The target is a MerR family transcriptional regulator from a Deltaproteobacteria bacterium.

Target sequence: MRFYSRTEIIKLLEIDDGFVEALEREDIVAPDAPARETGEFSEQMLERVRVAYNLVHDLEVNLPGVAIIVQMREEMSGLRHRLEGLLNDLRESSTDR

Starting minibinder sequence: DDDDIDDEEIIKEANKVIKVMKKAGFDFDSDDVSEADSKTFLKLMKQFKEGGDLEEAQKKAKKFIKKLFKDYVKKKLKKL

The two are predicted to dock like this:
């Protein structure tokens, strides 16, 4: 699993430091890397920053709205991931026969 | 000239909503989203932009996600 520093996120997404800090204050993004890792943020957190930036910059959504939309996105992503796992299990069962 | 909506306009609106959904992090093809779903999504984005009753908006959003997933499951099972 890959983890990113704050500086890496800022460079990758071409955003300013204050935006990430604002997301942290709203509890939208948080450092979630295990202590043994050199980075601070998981790929999930990087994705939250990317989505939040698009929502604020392109769609003019306020930060409380961003929090809700990020939650919606992650619920859908989790459900789709579980579905794909079930479909893969079904495919393996058919192959065993 | 006095027609507000035709087939080409409806397709245009759906593609516009798909772009907005993608920017919001929802990766759906135009085949995955109905016209009713497009209208519901745009209404939700407007509520989040204007800052109205966020608890109500959150409840509507959760219901919307459940519907989209249910439709997604039906589509995936059809391909099996």
């Amino acid at each position: 699993m890959r983890f990113y520093s704050r500086t890496e996120i800022i460079k990758l997404l071409e955003i300013d430091d204050g935006f990430v800090e604002a997301l942290e204050r709203e509890d939208i993004v948080a450092p979630d890397a295990p202590a043994r890792e050199t980075g601070e943020f998981s790929e999930q957190m990087l994705e939250r920053v990317r989505v939040a930036y698009n929502l604020v910059h392109d769609l003019e959504v306020n930060l409380p709205g961003v929090a809700i939309i990020v939650q919606m996105r992650e619920e859908m992503s989790g459900l789709r991931h579980r579905l794909e796992g079930l479909l893969n299990d079904l495919r393996e069962s058919s192959t065993d026969r | 000239d006095d027609d507000d909506i035709d087939d080409e306009e409806i397709i245009k609106e759906a593609n516009k909503v798909i772009k907005v959904m993608k920017k919001a992090g929802f990766d759906f093809d135009s085949d995955d989203v109905s016209e009713a779903d497009s209208k519901t999504f745009l209404k939700l984005m407007k509520q989040f932009k204007e800052g109205g009753d966020l608890e109500e908006a959150q409840k509507k959003a959760k219901k919307f996600i459940k519907k989209l997933f249910k439709d997604y499951v039906k589509k995936k099972l059809k391909k099996l």

All structures and outcomes here are computed, and none has been measured in an experiment.

Round one gives the binder phenylalanine in place of Leu68 and alanine in place of Val73, and the complex is predicted to be more stable. The starting design has no reliable placement on the target, but this one settles, with Phe68 against the target's Met76 and Ala73 against its Leu83. An aromatic ring suits methionine's flexible, greasy side chain, and a small alanine may let the helices approach closely. Both mutations stay, making this design the parent.

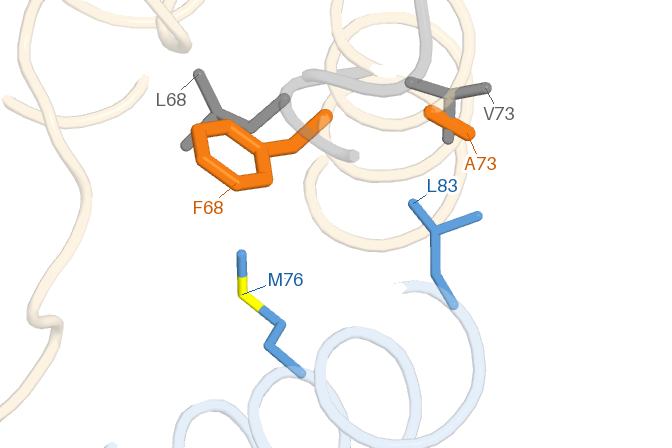
Phenylalanine in place of Leu68 and alanine in place of Val73 near the target's Met76 and Leu83, with old side chains gray, new ones orange and target residues blue. Only one of the repeated predictions is pictured each time, with dashes for its possible hydrogen bonds; the text counts only contacts that most of the models share.

Round two tries serine in place of Asp27, lysine in place of Gln58 and valine in place of Ala73. The predicted grip loosens. In the parent, Gln58 rests on the target's Ile68, and the backbone of Asp27 hydrogen-bonds to its Arg80. The variant cannot be placed reliably, though restoring the bulkier valine beside the target's Leu83 may contribute. The parent stands.

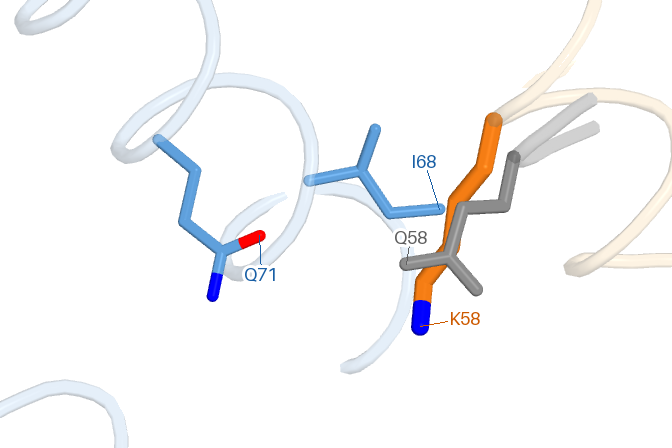
Lysine in place of Gln58, with the target's Ile68 and Gln71.

Round three brings tyrosine in place of Lys49, phenylalanine in place of Leu54 and glutamate in place of Leu80. These mutations severely compromise predicted affinity, leaving no dependable pose, and are dropped. Tyrosine cannot reproduce Lys49's salt bridge to the target's Glu60, and glutamate puts a charge where Leu80 lay against the target's Leu90 and Arg91. Leu54's fit with the target's Pro64 may suffer too.

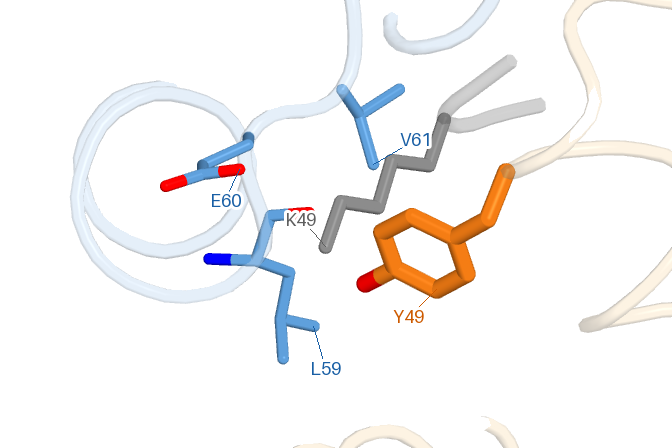
Tyrosine in place of Lys49, overlaid on the parent's pose, with the target's Leu59, Glu60 and Val61.

With isoleucine in place of Phe48, asparagine in place of Tyr72 and arginine in place of Lys76, round four's modelled complex is far less stable. The parent's Phe48, on the second helix, fills a nonpolar patch formed by the target's Val61, Gly65, Ile68 and Ile69, while Tyr72 and Lys76 both cover its Leu83. Shrinking the two aromatic residues probably gives up buried surface, but no clear pose emerges to confirm it. The parent is kept.

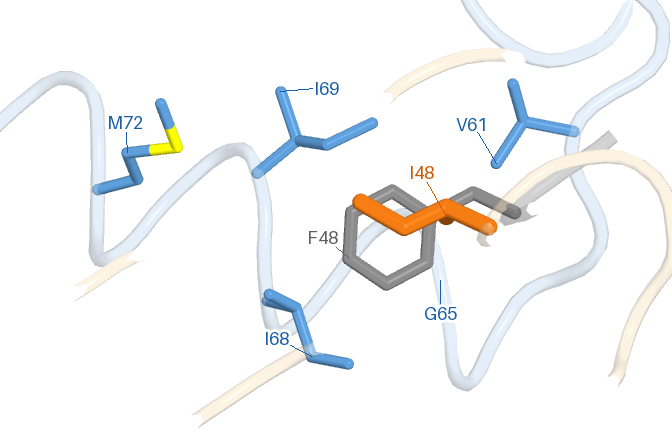
Isoleucine in place of Phe48, with the target's Val61, Gly65, Ile68, Ile69 and Met72.

Round five puts phenylalanine in place of Met45, arginine in place of Tyr72 and phenylalanine in place of Leu80. The computed grip loosens sharply, and the placement becomes uncertain. Met45 had nestled against the target's Ile69, where a rigid ring may fit poorly. Arginine at 72 would bring a positive charge near the target's Arg80, which the tyrosine had touched. Nothing carries forward.

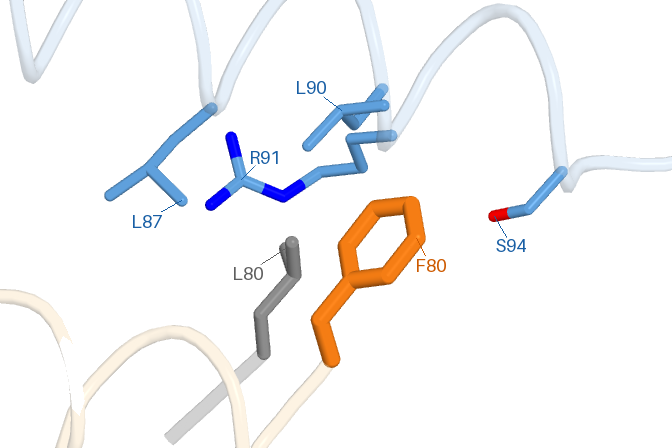
Phenylalanine in place of Leu80, with the target's Leu87, Leu90, Arg91 and Ser94.

In round six, histidine in place of Ala24 and alanine in place of Ile65 cut predicted affinity heavily and are discarded. Ala24, on the first helix, only grazes a cluster of target residues including Val51, Leu55 and Ile69, and there may be little room for more. Alanine at 65 would lack isoleucine's reach to the target's Met72, Glu75 and Met76. With no trustworthy pose, either could be responsible.

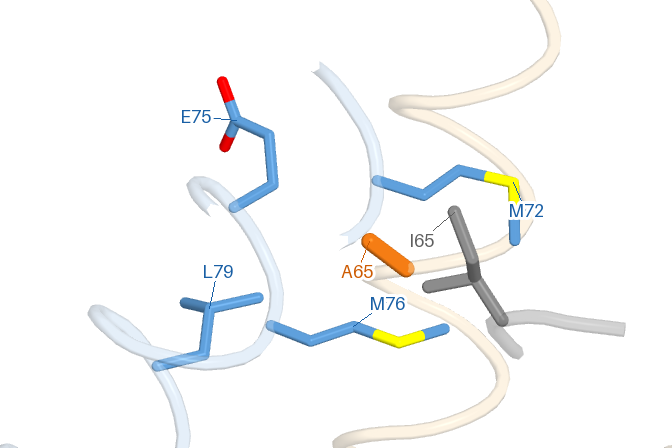
Alanine in place of Ile65, with the target's Met72, Glu75, Met76 and Leu79.

Round seven combines leucine in place of Phe26, phenylalanine in place of Lys49, threonine in place of Leu54 and methionine in place of Phe68. The complex is predicted to be much less stable, so the parent remains. Its Phe26 reaches from a loop to the target's Ile69, Met72, Arg73 and Met76. The variant, which finds no convincing position, gives up both rings on that Met76 and the charge facing the target's Glu60.

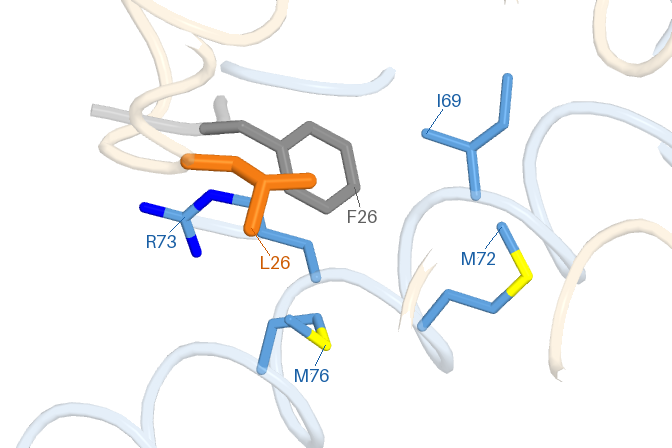
Leucine in place of Phe26, with the target's Ile69, Met72, Arg73 and Met76.

Round eight has leucine in place of Lys23, tryptophan in place of Phe26 and isoleucine in place of Asp27. The modelled grip slackens greatly, again without a clear pose, and the set is rejected. Lys23 had lain against the target's acidic Asp58, a less natural partner for leucine. Both a smaller and a larger residue at binder position 26 have now fared badly, suggesting a site sized for phenylalanine, although neither was tested alone.

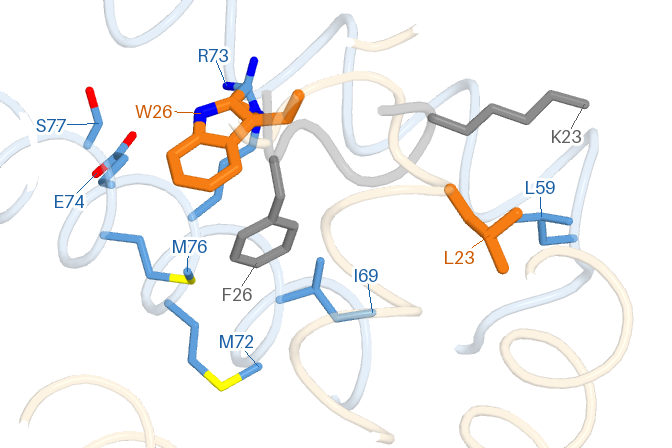
Tryptophan in place of Phe26 and leucine in place of Lys23, with the target's Leu59, Ile69, Met72, Arg73, Glu74, Met76 and Ser77.

Round nine's glutamate in place of Asp27, leucine in place of Phe68 and tyrosine in place of Leu80 compromise predicted affinity. The binder loses its well-defined placement, and the mutations are set aside. Asp27 bonds to the target's Arg80 through its backbone, so keeping the negative charge need not preserve that link. Removing the ring from the target's Met76 is another plausible cost.

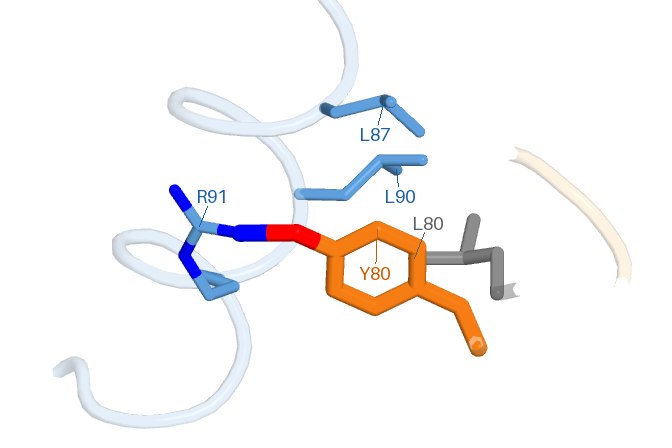
Tyrosine in place of Leu80, with the target's Leu87, Leu90 and Arg91.

Following phenylalanine in place of Val20, serine in place of Ala57, lysine in place of Ile65 and methionine in place of Phe69, round ten's computed complex is far more stable. Lys65 forms a salt bridge with the target's Glu75 while still touching its Met76. Met69 lies across the target's Met76, Leu79 and Arg80, where phenylalanine had met Leu79, Arg80 and Leu83. Phe20 keeps valine's contact with the target's Leu59, and Ser57 brushes its Ile68.

Elsewhere, Phe48 gains a backbone hydrogen bond to the target's Asn62, and Tyr72 loses its hydrogen bond to the target's Glu84. The new charge pair and methionine's adaptable shape are likely contributors, but the four mutations share the credit and together define the new parent.

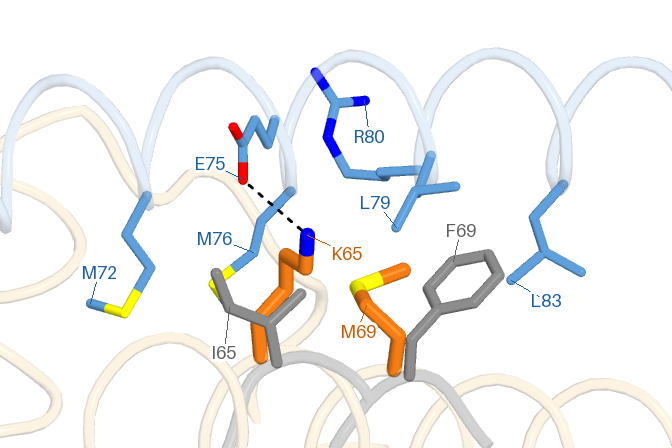
Lysine in place of Ile65 and methionine in place of Phe69, with the target's Met72, Glu75, Met76, Leu79, Arg80 and Leu83.

Round eleven tests asparagine in place of Phe20, phenylalanine in place of Leu54 and aspartate in place of Leu80, and the predicted grip loosens. Asp80 gains a salt bridge to the target's Arg91 but abandons its Leu87 and Leu90. Asn20 offers the target's Leu59 a polar partner, while Phe54 adds contact with its Pro64. The lost hydrophobic burial seems to outweigh the gains, and the parent holds.

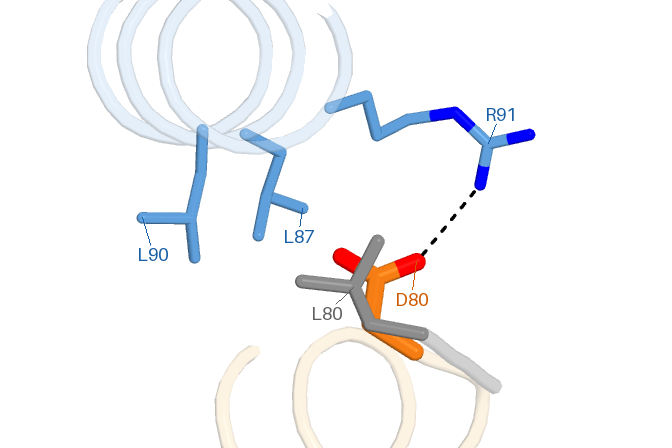
Aspartate in place of Leu80, with the target's Leu87, Leu90 and Arg91.

In round twelve, valine in place of Phe20, leucine in place of Lys23, valine in place of Ala24 and tryptophan in place of Tyr72 greatly reduce predicted affinity. Leu23 forfeits the salt bridge that lysine makes with the target's Asp58 in this parent. Val24 reaches the target's Leu55 and Trp72 spreads onto its Arg80 and Glu84, yet the binder's Leu44 and Ala73 lose their contacts. The added bulk may prop the surfaces apart. None of this is kept.

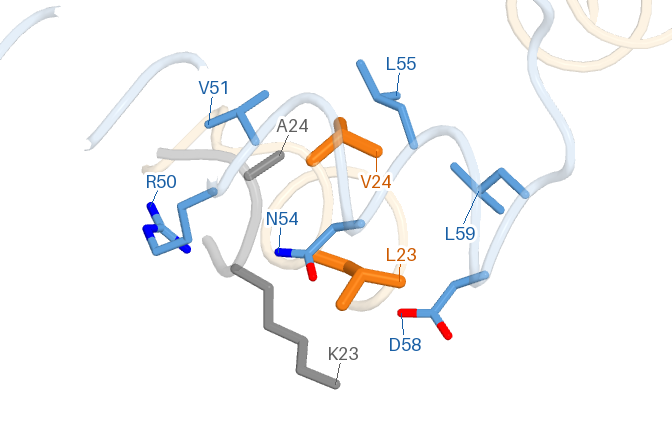
Leucine in place of Lys23 and valine in place of Ala24, with the target's Arg50, Val51, Asn54, Leu55, Asp58 and Leu59.

With proline in place of Ala24 and tryptophan in place of Phe68, round thirteen's complex is predicted to be far less stable. Proline lacks the amide hydrogen that helical bonding needs and may distort the first helix, while tryptophan may be too large beside the target's Met76. No reliable pose is available to check either idea, and the parent stays.

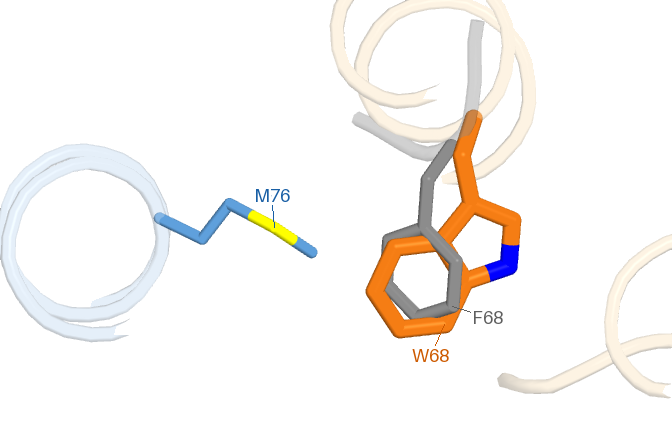
Tryptophan in place of Phe68, overlaid on the parent's pose, with the target's Met76.

Round fourteen introduces lysine in place of Asn15, isoleucine in place of Met45, alanine in place of Phe68 and phenylalanine in place of Met69. The modelled grip loosens drastically, and the variant, lacking a clear placement, is dropped. Asn15 had no consistent target contact, so suspicion falls on the others. Met45 touched the target's Ile69, and Phe68 and Met69 both helped cover its Met76.

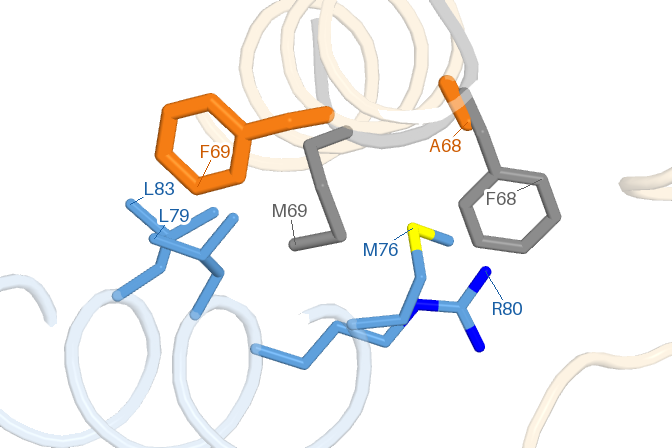
Phenylalanine in place of Met69 and alanine in place of Phe68, with the target's Met76, Leu79, Arg80 and Leu83.

Round fifteen's serine in place of Asp1, glycine in place of Val17 and arginine in place of Lys49 boost predicted affinity. Arg49 preserves the salt bridge to the target's Glu60 and adds a hydrogen bond to the backbone of its Leu59, as arginine's broad charged tip is well equipped to do. Positions 1 and 17 have no lasting target contact before or after. Arginine is thus the likeliest cause, though it is not isolated, and all three enter the new parent.

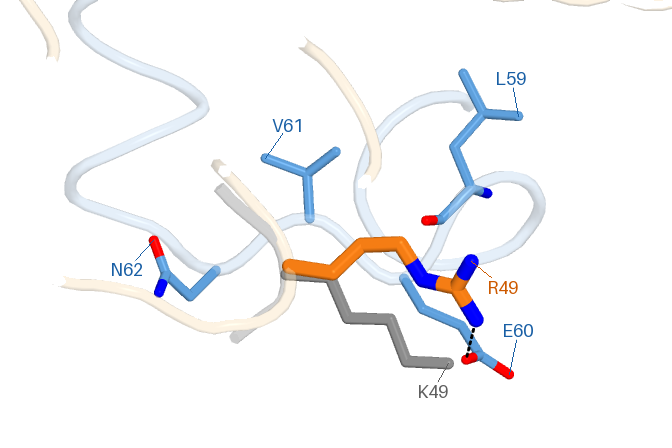
Arginine in place of Lys49, with the target's Leu59, Glu60, Val61 and Asn62.

Round sixteen places leucine in place of Phe20, tyrosine in place of Leu44 and isoleucine in place of Lys76, and the computed complex is much less stable. Leu20 still meets the target's Leu59, but Tyr44 loses leucine's contact with its Met72, and Ile76 shifts from its Leu87 to its Leu83. Lys23's backbone bond to the target's Asn54 also disappears. New contacts elsewhere apparently cannot compensate, so the parent is retained.

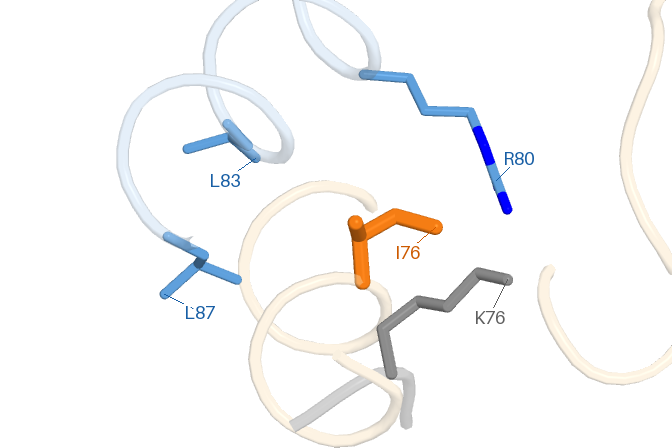
Isoleucine in place of Lys76, with the target's Arg80, Leu83 and Leu87.

Round seventeen uses glutamate in place of Gln47, isoleucine in place of Lys65, leucine in place of Phe68 and phenylalanine in place of Met69. The predicted grip weakens sharply, and these mutations are left behind. Position 47 stays off the interface, while the others return to their starting residues. Leu68 and Phe69 still touch the target's Met76, but Ile65 does not, and it cannot form the salt bridge to the target's Glu75. That suggests hydrophobicity alone is not enough here.

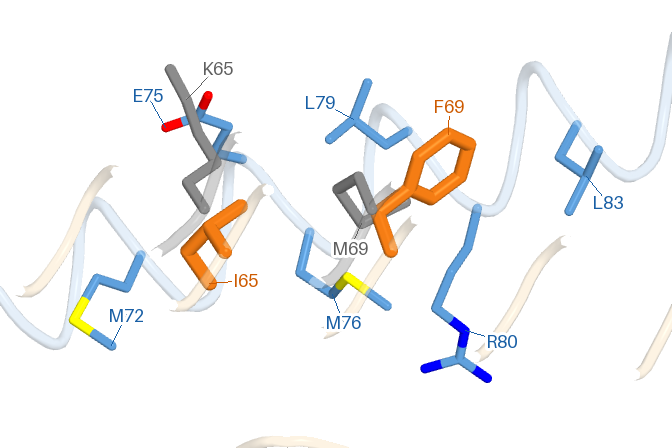
Phenylalanine in place of Met69 and isoleucine in place of Lys65, with the target's Met72, Glu75, Met76, Leu79, Arg80 and Leu83.

In round eighteen, histidine in place of Arg49, tyrosine in place of Leu54, valine in place of Ala61 and phenylalanine in place of Met69 severely compromise predicted affinity. Shorter and mostly uncharged, His49 touches the target's Glu60 but loses both the salt bridge and the bond to its Leu59. Phe48's backbone bond to the target's Asn62 goes too. The other mutated positions keep similar partners, which points to this polar network as a likely cost. The parent is unchanged.

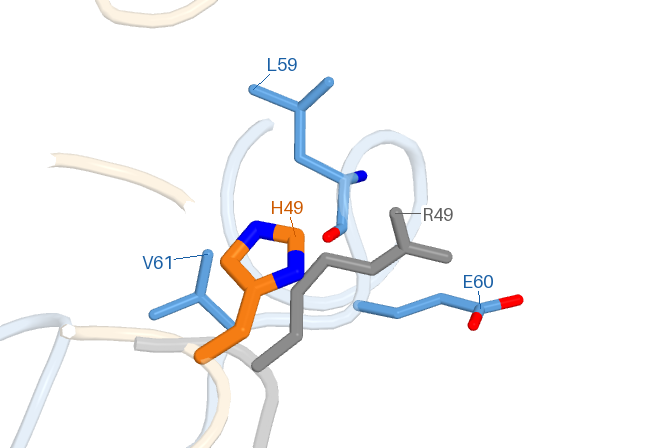
Histidine in place of Arg49, with the target's Leu59, Glu60 and Val61.

Following tryptophan in place of Phe28 and alanine in place of Phe64, round nineteen's modelled complex is far less stable. Trp28 retains contact with the target's Met76 and Arg80, but Ala64 no longer reaches its Met72 and Met76, probably leaving a gap. Lys23's backbone bond to the target's Asn54 is lost as well. Tyr72 regains its bond to the target's Glu84, as in rounds eleven and eighteen, again without rescuing the design. The parent is kept.

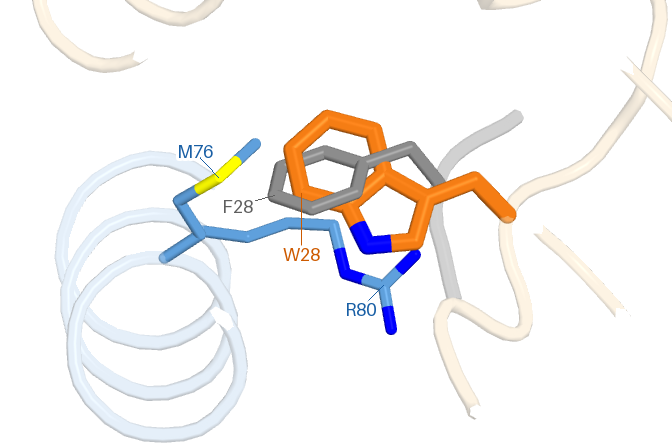
Tryptophan in place of Phe28, with the target's Met76 and Arg80.

The best design overall comes from round fifteen and carries the mutations of rounds one, ten and fifteen. It has a confidently modelled interface and is predicted to bind far better than the start.

Final sequence: SDDDIDDEEIIKEANKGIKFMKKAGFDFDSDDVSEADSKTFLKLMKQFREGGDLEESQKKAKKFKKKFMKDYAKKKLKKL

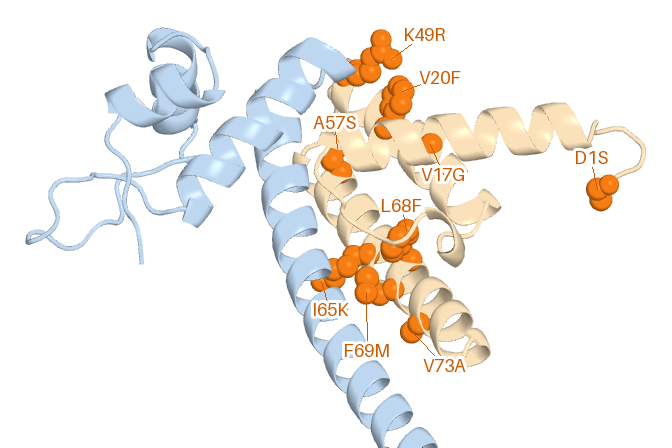
The whole final complex, with the target pale blue, the binder pale orange and side chains that differ from the start as orange spheres.

The predictions favor a binder that covers this target's long hydrophobic stripe with closely fitted side chains, although no mutation was tested alone. At the center, phenylalanines at binder positions 26, 28, 64 and 68 join a flexible Met69 around the target's Met76. The binder's Phe48 fills the patch by the target's Val61, Ile68 and Ile69, with Leu44, Met45 and Leu54 in support. At one end, Phe20 covers the target's Leu59. At the other, the binder's Tyr72, Ala73, Lys76, Leu77 and Leu80 follow the target's Leu83, Leu87 and Leu90.

Along the edges, the predictions favor long, positively charged side chains, with the binder's Arg49 facing the target's Glu60 and its Lys65 facing the target's Glu75. Backbone hydrogen bonds from binder positions 23, 25, 27 and 48 reach the target's Asn54, Arg73, Arg80 and Asn62, respectively. The changes to avoid are those seen in the weaker models: adding bulk at binder positions 24 or 73, shrinking the central phenylalanines or enlarging them to tryptophan, removing the positive charge at 23, 49 or 65, and trading Leu80 for an acidic or aromatic residue.